# Designing a minibinder for a halobacterial output domain

How does a small protein grip a surface where charged and oily groups lie side by side? This site on a Halobacterial output domain-containing protein, from Halobacteriales, mixes arginines and leucines along its helices, beside a short loop. Covering such a surface displaces water, which suits hydrocarbon but can be costly for polar groups.

Target sequence: MGGETLRRAGIRLEEASETVENGLISKRLARLADQCRSLADRDPDADQLARLETTIRSASRRLDGDVAVTVRRAGQDVVVYRDQRE

Starting 93-residue binder: MNKKEILKQLVNQKYSILEKIDDLLYSPDFGSEEYVKQLDELEDEAFAYFKAIKKLVENNDASKKIRKKVKEIKEKKGDDLESIKELRKLVFN

The predicted pose of the binder on its target:
Amino acid sequence: MGGETLRRAGIRLEEASETVENGLISKRLARLADQCRSLADRDPDADQLARLETTIRSASRRLDGDVAVTVRRAGQDVVVYRDQRE
Amino acid sequence: MNKKEILKQLVNQKYSILEKIDDLLYSPDFGSEEYVKQLDELEDEAFAYFKAIKKLVENNDASKKIRKKVKEIKEKKGDDLESIKELRKLVFN
């Protein structure tokens, strides 16, 4: 039930990884997308979600424009997921 | 200290940094404060090495194959481990 929000974050991060022009940043974003999808299946604890949010926010600070907005929205999805479980 | 030897050194260092980034991305320390700090620092270092490689290749009549590969890396989202491995083969050949 709640995993849909994390899967949406993963989709946004995958889209961002396909859009960015730098291969290093693209790989970082693709890894984050994989982590969102993996955690969606495994009922992550609060520490795992906080770490996920932190890494998404850190990645967004290295970006600008529409790609940064997409990544920040993925971070918001993680916050929504965490809030739904409280 | 010739420019060809400098290029080899830069490409080796870039490759080493990219290996460390890969190791970090898949480490169990995901999301820690230290993880984020190390990742950001390694990425900044990797960017700086590629900038130096590009400048050296553009200013010093590197071989046509090497110049083409550096241009491809820039244009194809190719600043990654596999692409730098290929550049390394060209430079050390």

All structures and binding outcomes here are computed rather than measured. Each variant is compared with the parent sequence, meaning the best design so far, and every mutation is in the binder.

## Lys77Arg

True or false: Lys77Arg binds less tightly than the parent sequence? False; predicted binding is roughly equal. Lysine hydrogen-bonds to the backbone of target Glu18 and Val20, while arginine reaches that of Ser17 and Val20. Both rest against target Glu21, so one long, positive donor seems to substitute for another. Lysine stays.

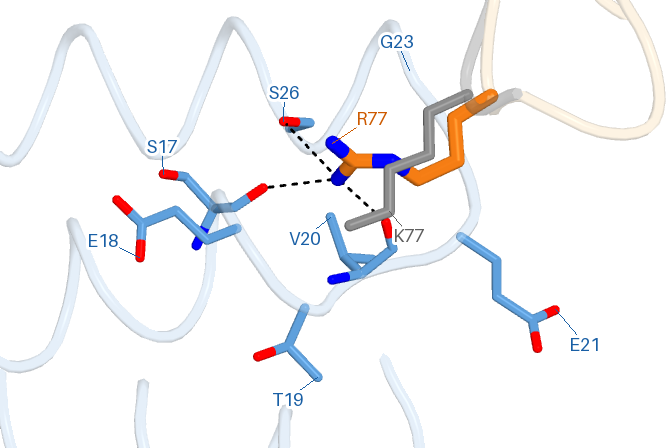
Lys77Arg near target Ser17, Glu18 and Val20, with the old side chain gray, the new one orange and target residues blue. Only one of the repeated predictions is pictured each time, with dashes for its possible hydrogen bonds; some don't hold up in repeat predictions, and the text doesn't count them.

## Glu43Arg

Should Glu43Arg be considered a gain-of-binding variant? No, it is predicted to lose much of its binding. Glutamate, on the binder's second helix, forms salt bridges with target Arg28 and Arg62. The variant cannot be placed reliably, probably because it brings a positive charge up to two others.

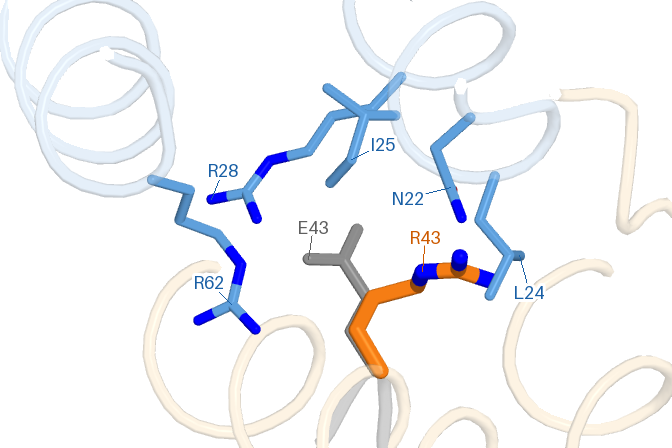
Glu43Arg overlaid on the parent pose, beside target Arg28 and Arg62.

## Lys14Trp/Tyr26Trp

Does Lys14Trp/Tyr26Trp make the binder stick better? No, predicted binding worsens. On the binder's first helix, Lys14 grazes target Leu24, whereas Trp14 finds no lasting partner. Binder Trp26 lies against target Arg31 as tyrosine does, but binder Tyr35 loses target Thr55. Neither mutation can be blamed alone.

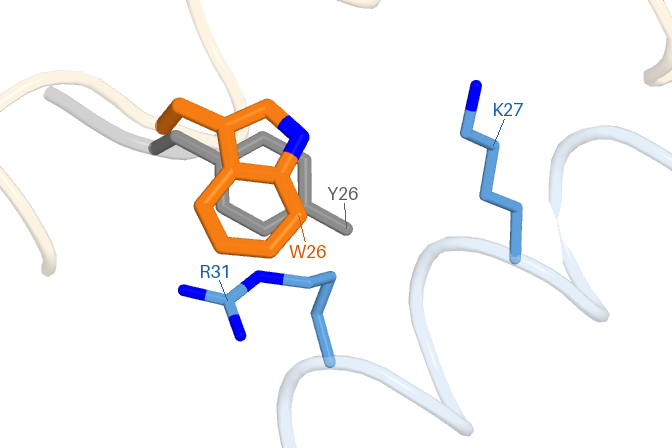
Tyr26Trp beside target Lys27 and Arg31.

## Phe30Met/Lys77Thr

Does Phe30Met/Lys77Thr improve binding? No, the prediction is far worse, with no dependable pose. Phe30, in a binder loop, nestles among target Leu32, Gln35, Arg51, Leu52 and Thr55. Methionine lacks its broad ring, and threonine lacks lysine's reach toward the target backbone, so either change could contribute.

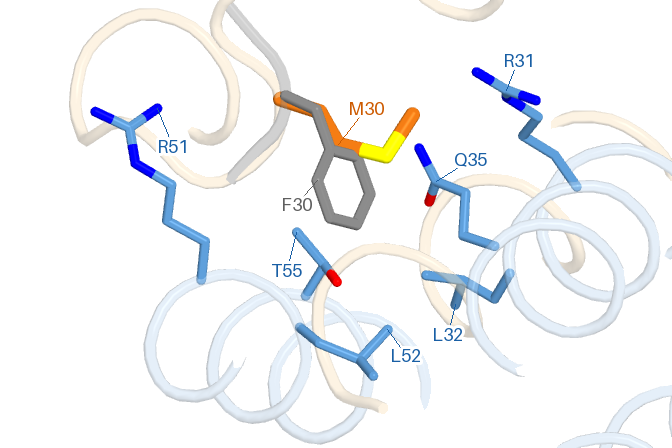
Phe30Met overlaid on the parent pose, among target Leu32, Gln35, Arg51 and Leu52.

## Asp29Arg/Gly31Asn

Would Asp29Arg/Gly31Asn help or hurt? It is predicted to hurt. Both original loop residues brush target Arg51, and neither replacement holds a steady contact. Between them, binder Phe30 loses target Leu52, suggesting that the loop's shape has shifted.

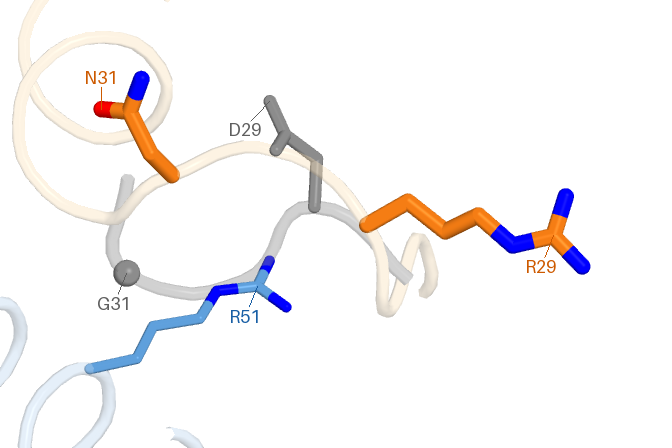
Asp29Arg/Gly31Asn near target Arg51, with the old binder overlaid on the new pose.

## Phe47Tyr/Lys77Met

True or false: Phe47Tyr/Lys77Met weakens binding? True; predicted binding falls steeply, and no clear pose emerges. Binder Phe47, on the second helix, touches target Asn22 and Leu24. Tyrosine adds a hydroxyl there, while methionine cannot supply lysine's side-chain hydrogen bonds. Their effects cannot be separated.

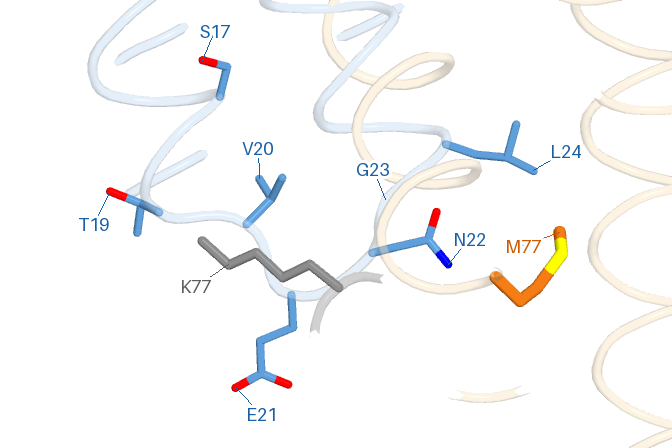
Lys77Met overlaid on the parent pose, near target Val20 and Glu21.

## Ala46Gly/Phe47Asn

Is Ala46Gly/Phe47Asn a gain-of-binding variant? Yes, it gains predicted binding and becomes the parent sequence. Binder Asn47 replaces the ring's packing with a hydrogen bond to target Asn22, while position 46 still only skims target Leu24. Binder Glu43 and Asp79 pick up target Leu24 and Gly23 respectively, and binder Leu18 loses Leu24. A polar partner may suit the target loop better, though glycine could share the credit.

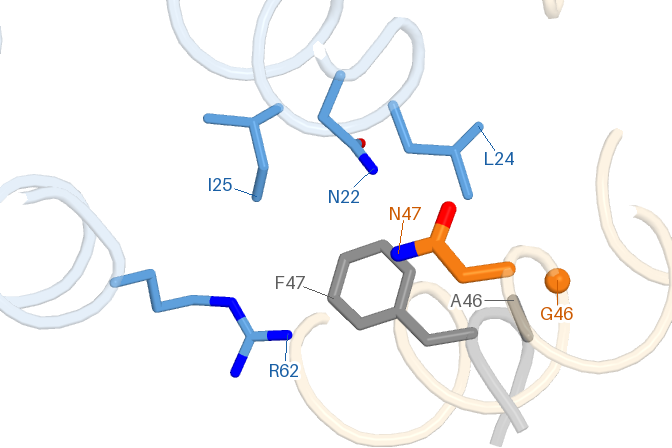
Ala46Gly/Phe47Asn beside target Asn22 and Leu24.

## Tyr26His

In your view, does Tyr26His make the binder stick better? No, modelled binding stays roughly where it was. Either ring lies against target Arg31, which may be all this position needs. Binder Asp79 loses target Gly23 at no evident cost, and tyrosine is retained.

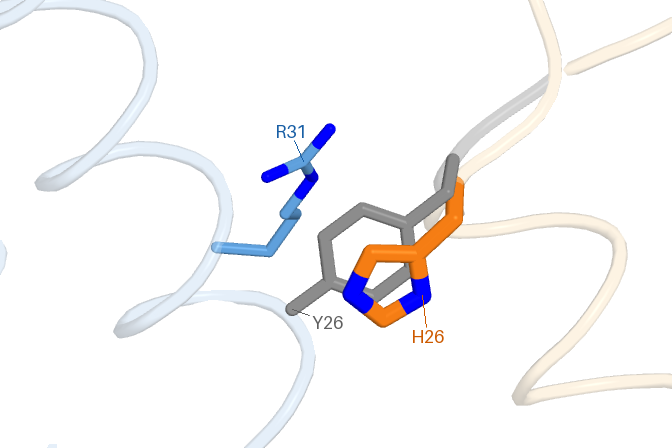
Tyr26His beside target Arg31.

## Asp80Glu

Does Asp80Glu improve binding? No, predicted binding is far worse, and the variant's placement is uncertain. The original loop aspartate makes only glancing contact with target Lys27, and glutamate keeps its charge while adding one methylene. The contacts do not explain so large a loss.

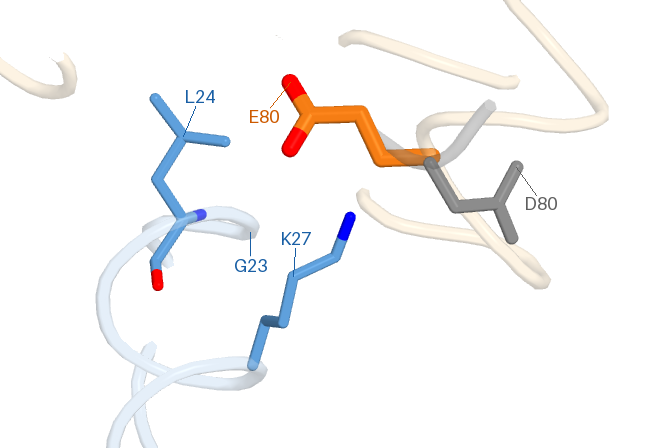
Asp80Glu overlaid on the parent pose, near target Gly23, Leu24 and Lys27.

## Phe30Asp/Glu43Tyr

Would Phe30Asp/Glu43Tyr help or hurt the interaction? It is expected to hurt badly, leaving no trustworthy pose. Aspartate puts a charge where phenylalanine meets target Leu32 and Leu52, and tyrosine removes the charge that pairs with target Arg28 and Arg62. Both are plausible causes.

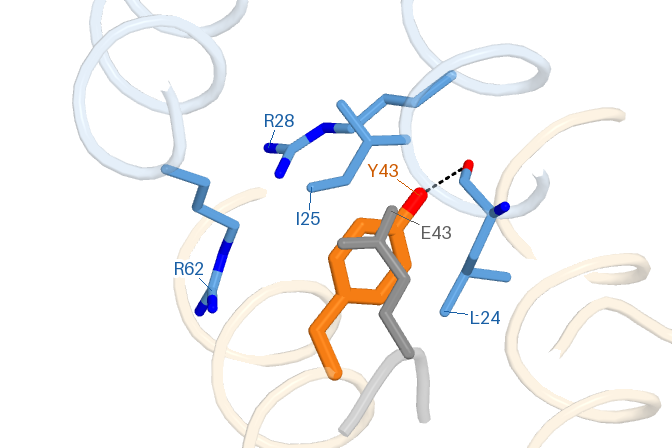
Glu43Tyr near target Leu24, Arg28 and Arg62.

## Phe30Trp

True or false: Phe30Trp binds less tightly than the parent sequence? False; it is predicted to bind more tightly and is carried forward. Tryptophan keeps the contacts with target Gln35, Arg51 and Leu52, including the backbone hydrogen bond to Arg51. It gives up target Leu32 and Thr55 but reaches target Leu39, so the larger ring may fill this pocket better.

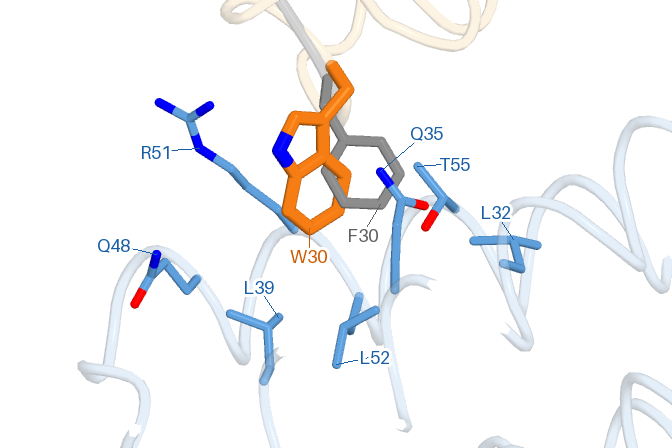
Phe30Trp among target Gln35, Leu39, Arg51 and Leu52.

## Tyr26His alongside Trp30

Should Tyr26His count as a gain in this new parent sequence? No, its predicted effect is neutral, and tyrosine stays. Histidine again preserves the contact with target Arg31, supporting the idea that either ring serves.

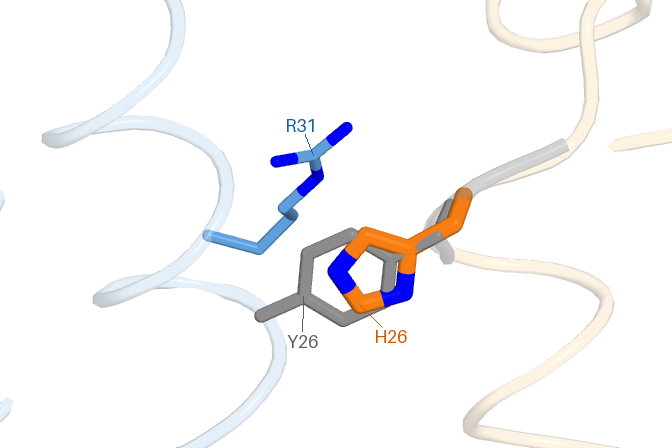
Tyr26His next to target Arg31.

## Lys77Ala/Leu81Ala

Does Lys77Ala/Leu81Ala give the binder a better grip? No, computed binding worsens. Binder Ala77 still touches target Glu21 and makes a backbone-to-backbone hydrogen bond with Gly23, but the bonds to target Glu18 and Val20 disappear. Binder position 81 has no steady target contact either way, although shrinking it could affect the fold.

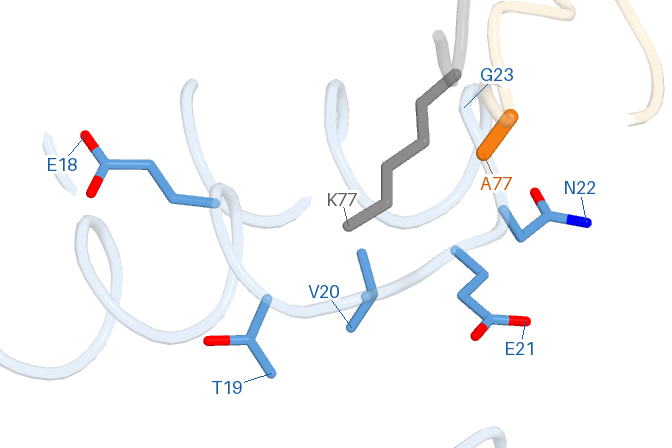
Lys77Ala near target Glu18, Val20, Glu21 and Gly23.

## Leu39Gln

Does Leu39Gln improve binding? No, it makes predicted binding far worse. Leucine, on the binder's second helix, rests against target Arg28; glutamine keeps that contact and adds a hydrogen bond. The new bond may not repay the cost of burying a polar amide in place of hydrocarbon.

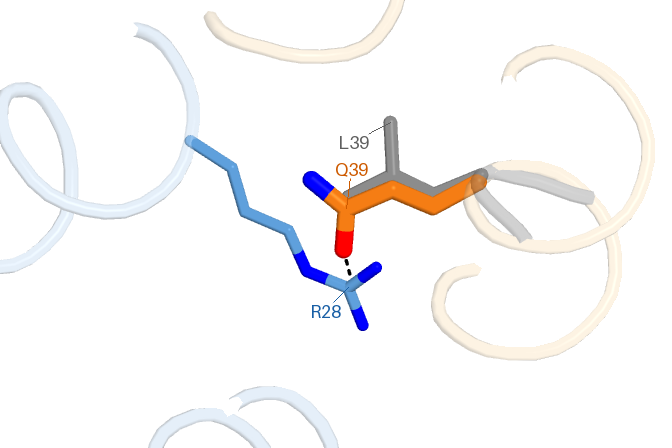
Binder Leu39Gln beside target Arg28.

## Trp30Phe/Glu33Leu

Would Trp30Phe/Glu33Leu help or hurt? Hurt, according to the prediction. Phenylalanine regains target Leu32 and Thr55 but stops packing against target Leu39 and Arg51. Binder position 33 loses a faint contact with target Thr54. The earlier single mutation at position 30 suggests that the smaller ring explains at least some of the decline.

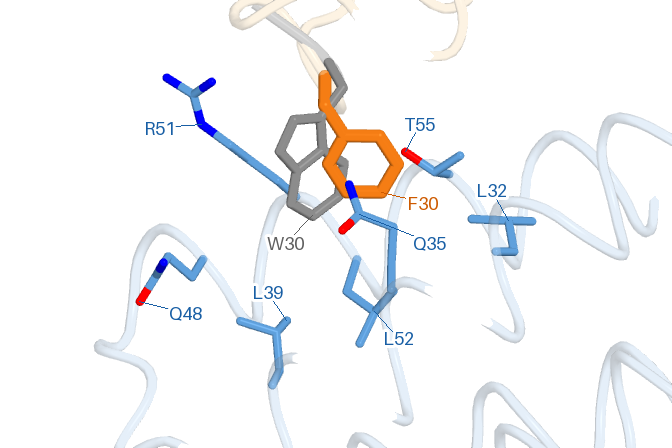
Trp30Phe among target Leu32, Leu39, Arg51 and Thr55.

## Asp22Tyr/Leu39Asn

True or false: Asp22Tyr/Leu39Asn binds less tightly than the parent sequence? True, far less in the prediction, with no reliable pose. Tyrosine cannot form the first helix's salt bridge to target Lys27, and asparagine puts another polar amide where leucine meets target Arg28. Either could be costly.

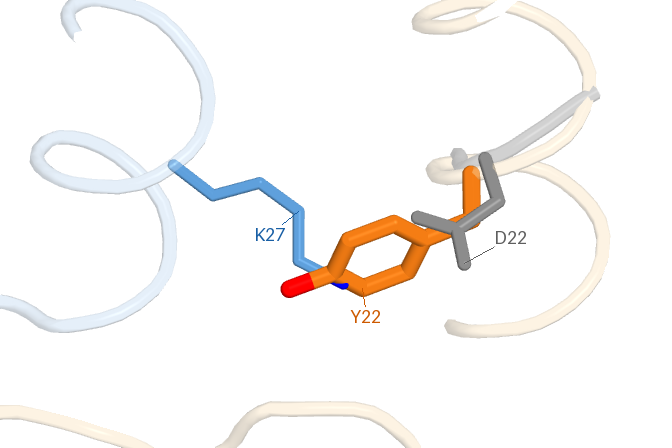
Asp22Tyr overlaid on the parent pose, beside target Lys27.

## Lys77Glu

Should Lys77Glu be considered a gain-of-binding variant? No, it loses predicted binding. The contacts with target Glu18, Val20 and Glu21 vanish, and binder Asp79 loses target Leu24. A likely reason is that a carboxylate cannot donate hydrogen bonds to backbone carbonyls and may be repelled by the nearby glutamates.

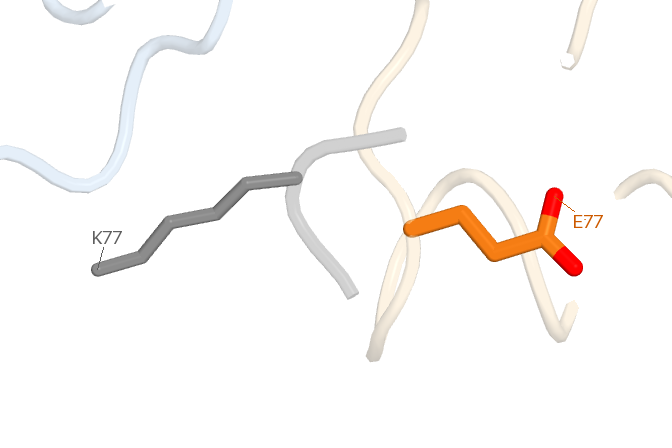
Lys77Glu, with the old binder overlaid on the new pose.

## What this target wants from a binder

The best design carries Phe30Trp/Ala46Gly/Phe47Asn. Its interface is modelled with confidence, and its predicted binding is far better than the starting binder's.

Final sequence: MNKKEILKQLVNQKYSILEKIDDLLYSPDWGSEEYVKQLDELEDEGNAYFKAIKKLVENNDASKKIRKKVKEIKEKKGDDLESIKELRKLVFN

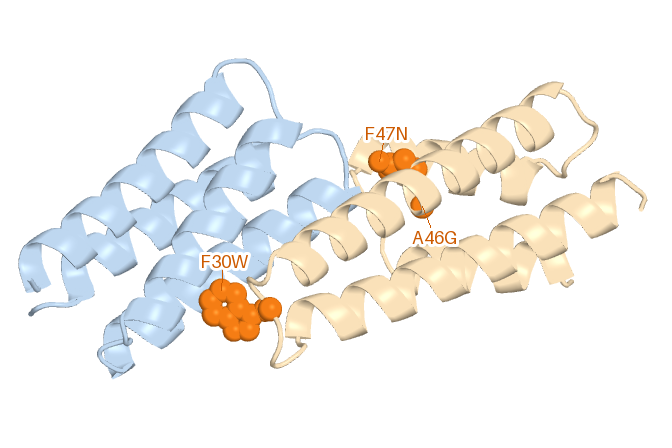
The final complex, with the target pale blue, the binder pale orange and the side chains changed by Phe30Trp/Ala46Gly/Phe47Asn as orange spheres.

The predictions favor acidic side chains facing the target's positive charges: binder Asp40, Glu43 and Asp44 at the target's Arg28 and Arg62 pair, and binder Asp22 at target Lys27. Of these, only Glu43 is tested alone. They also favor a large aromatic at binder position 30, with tryptophan ahead of phenylalanine, and a nonpolar leucine at binder position 39. Tyrosine or histidine at 26 serves against target Arg31.

Around the target loop, they favor hydrogen-bonding partners: lysine or arginine at binder position 77, and asparagine at 47 together with glycine at 46.

They disfavor charge reversal at binder positions 43 and 77, polar amides at 39, and the paired mutations flanking position 30. They also favor keeping binder Asp80, where even a conservative change carries a large predicted cost.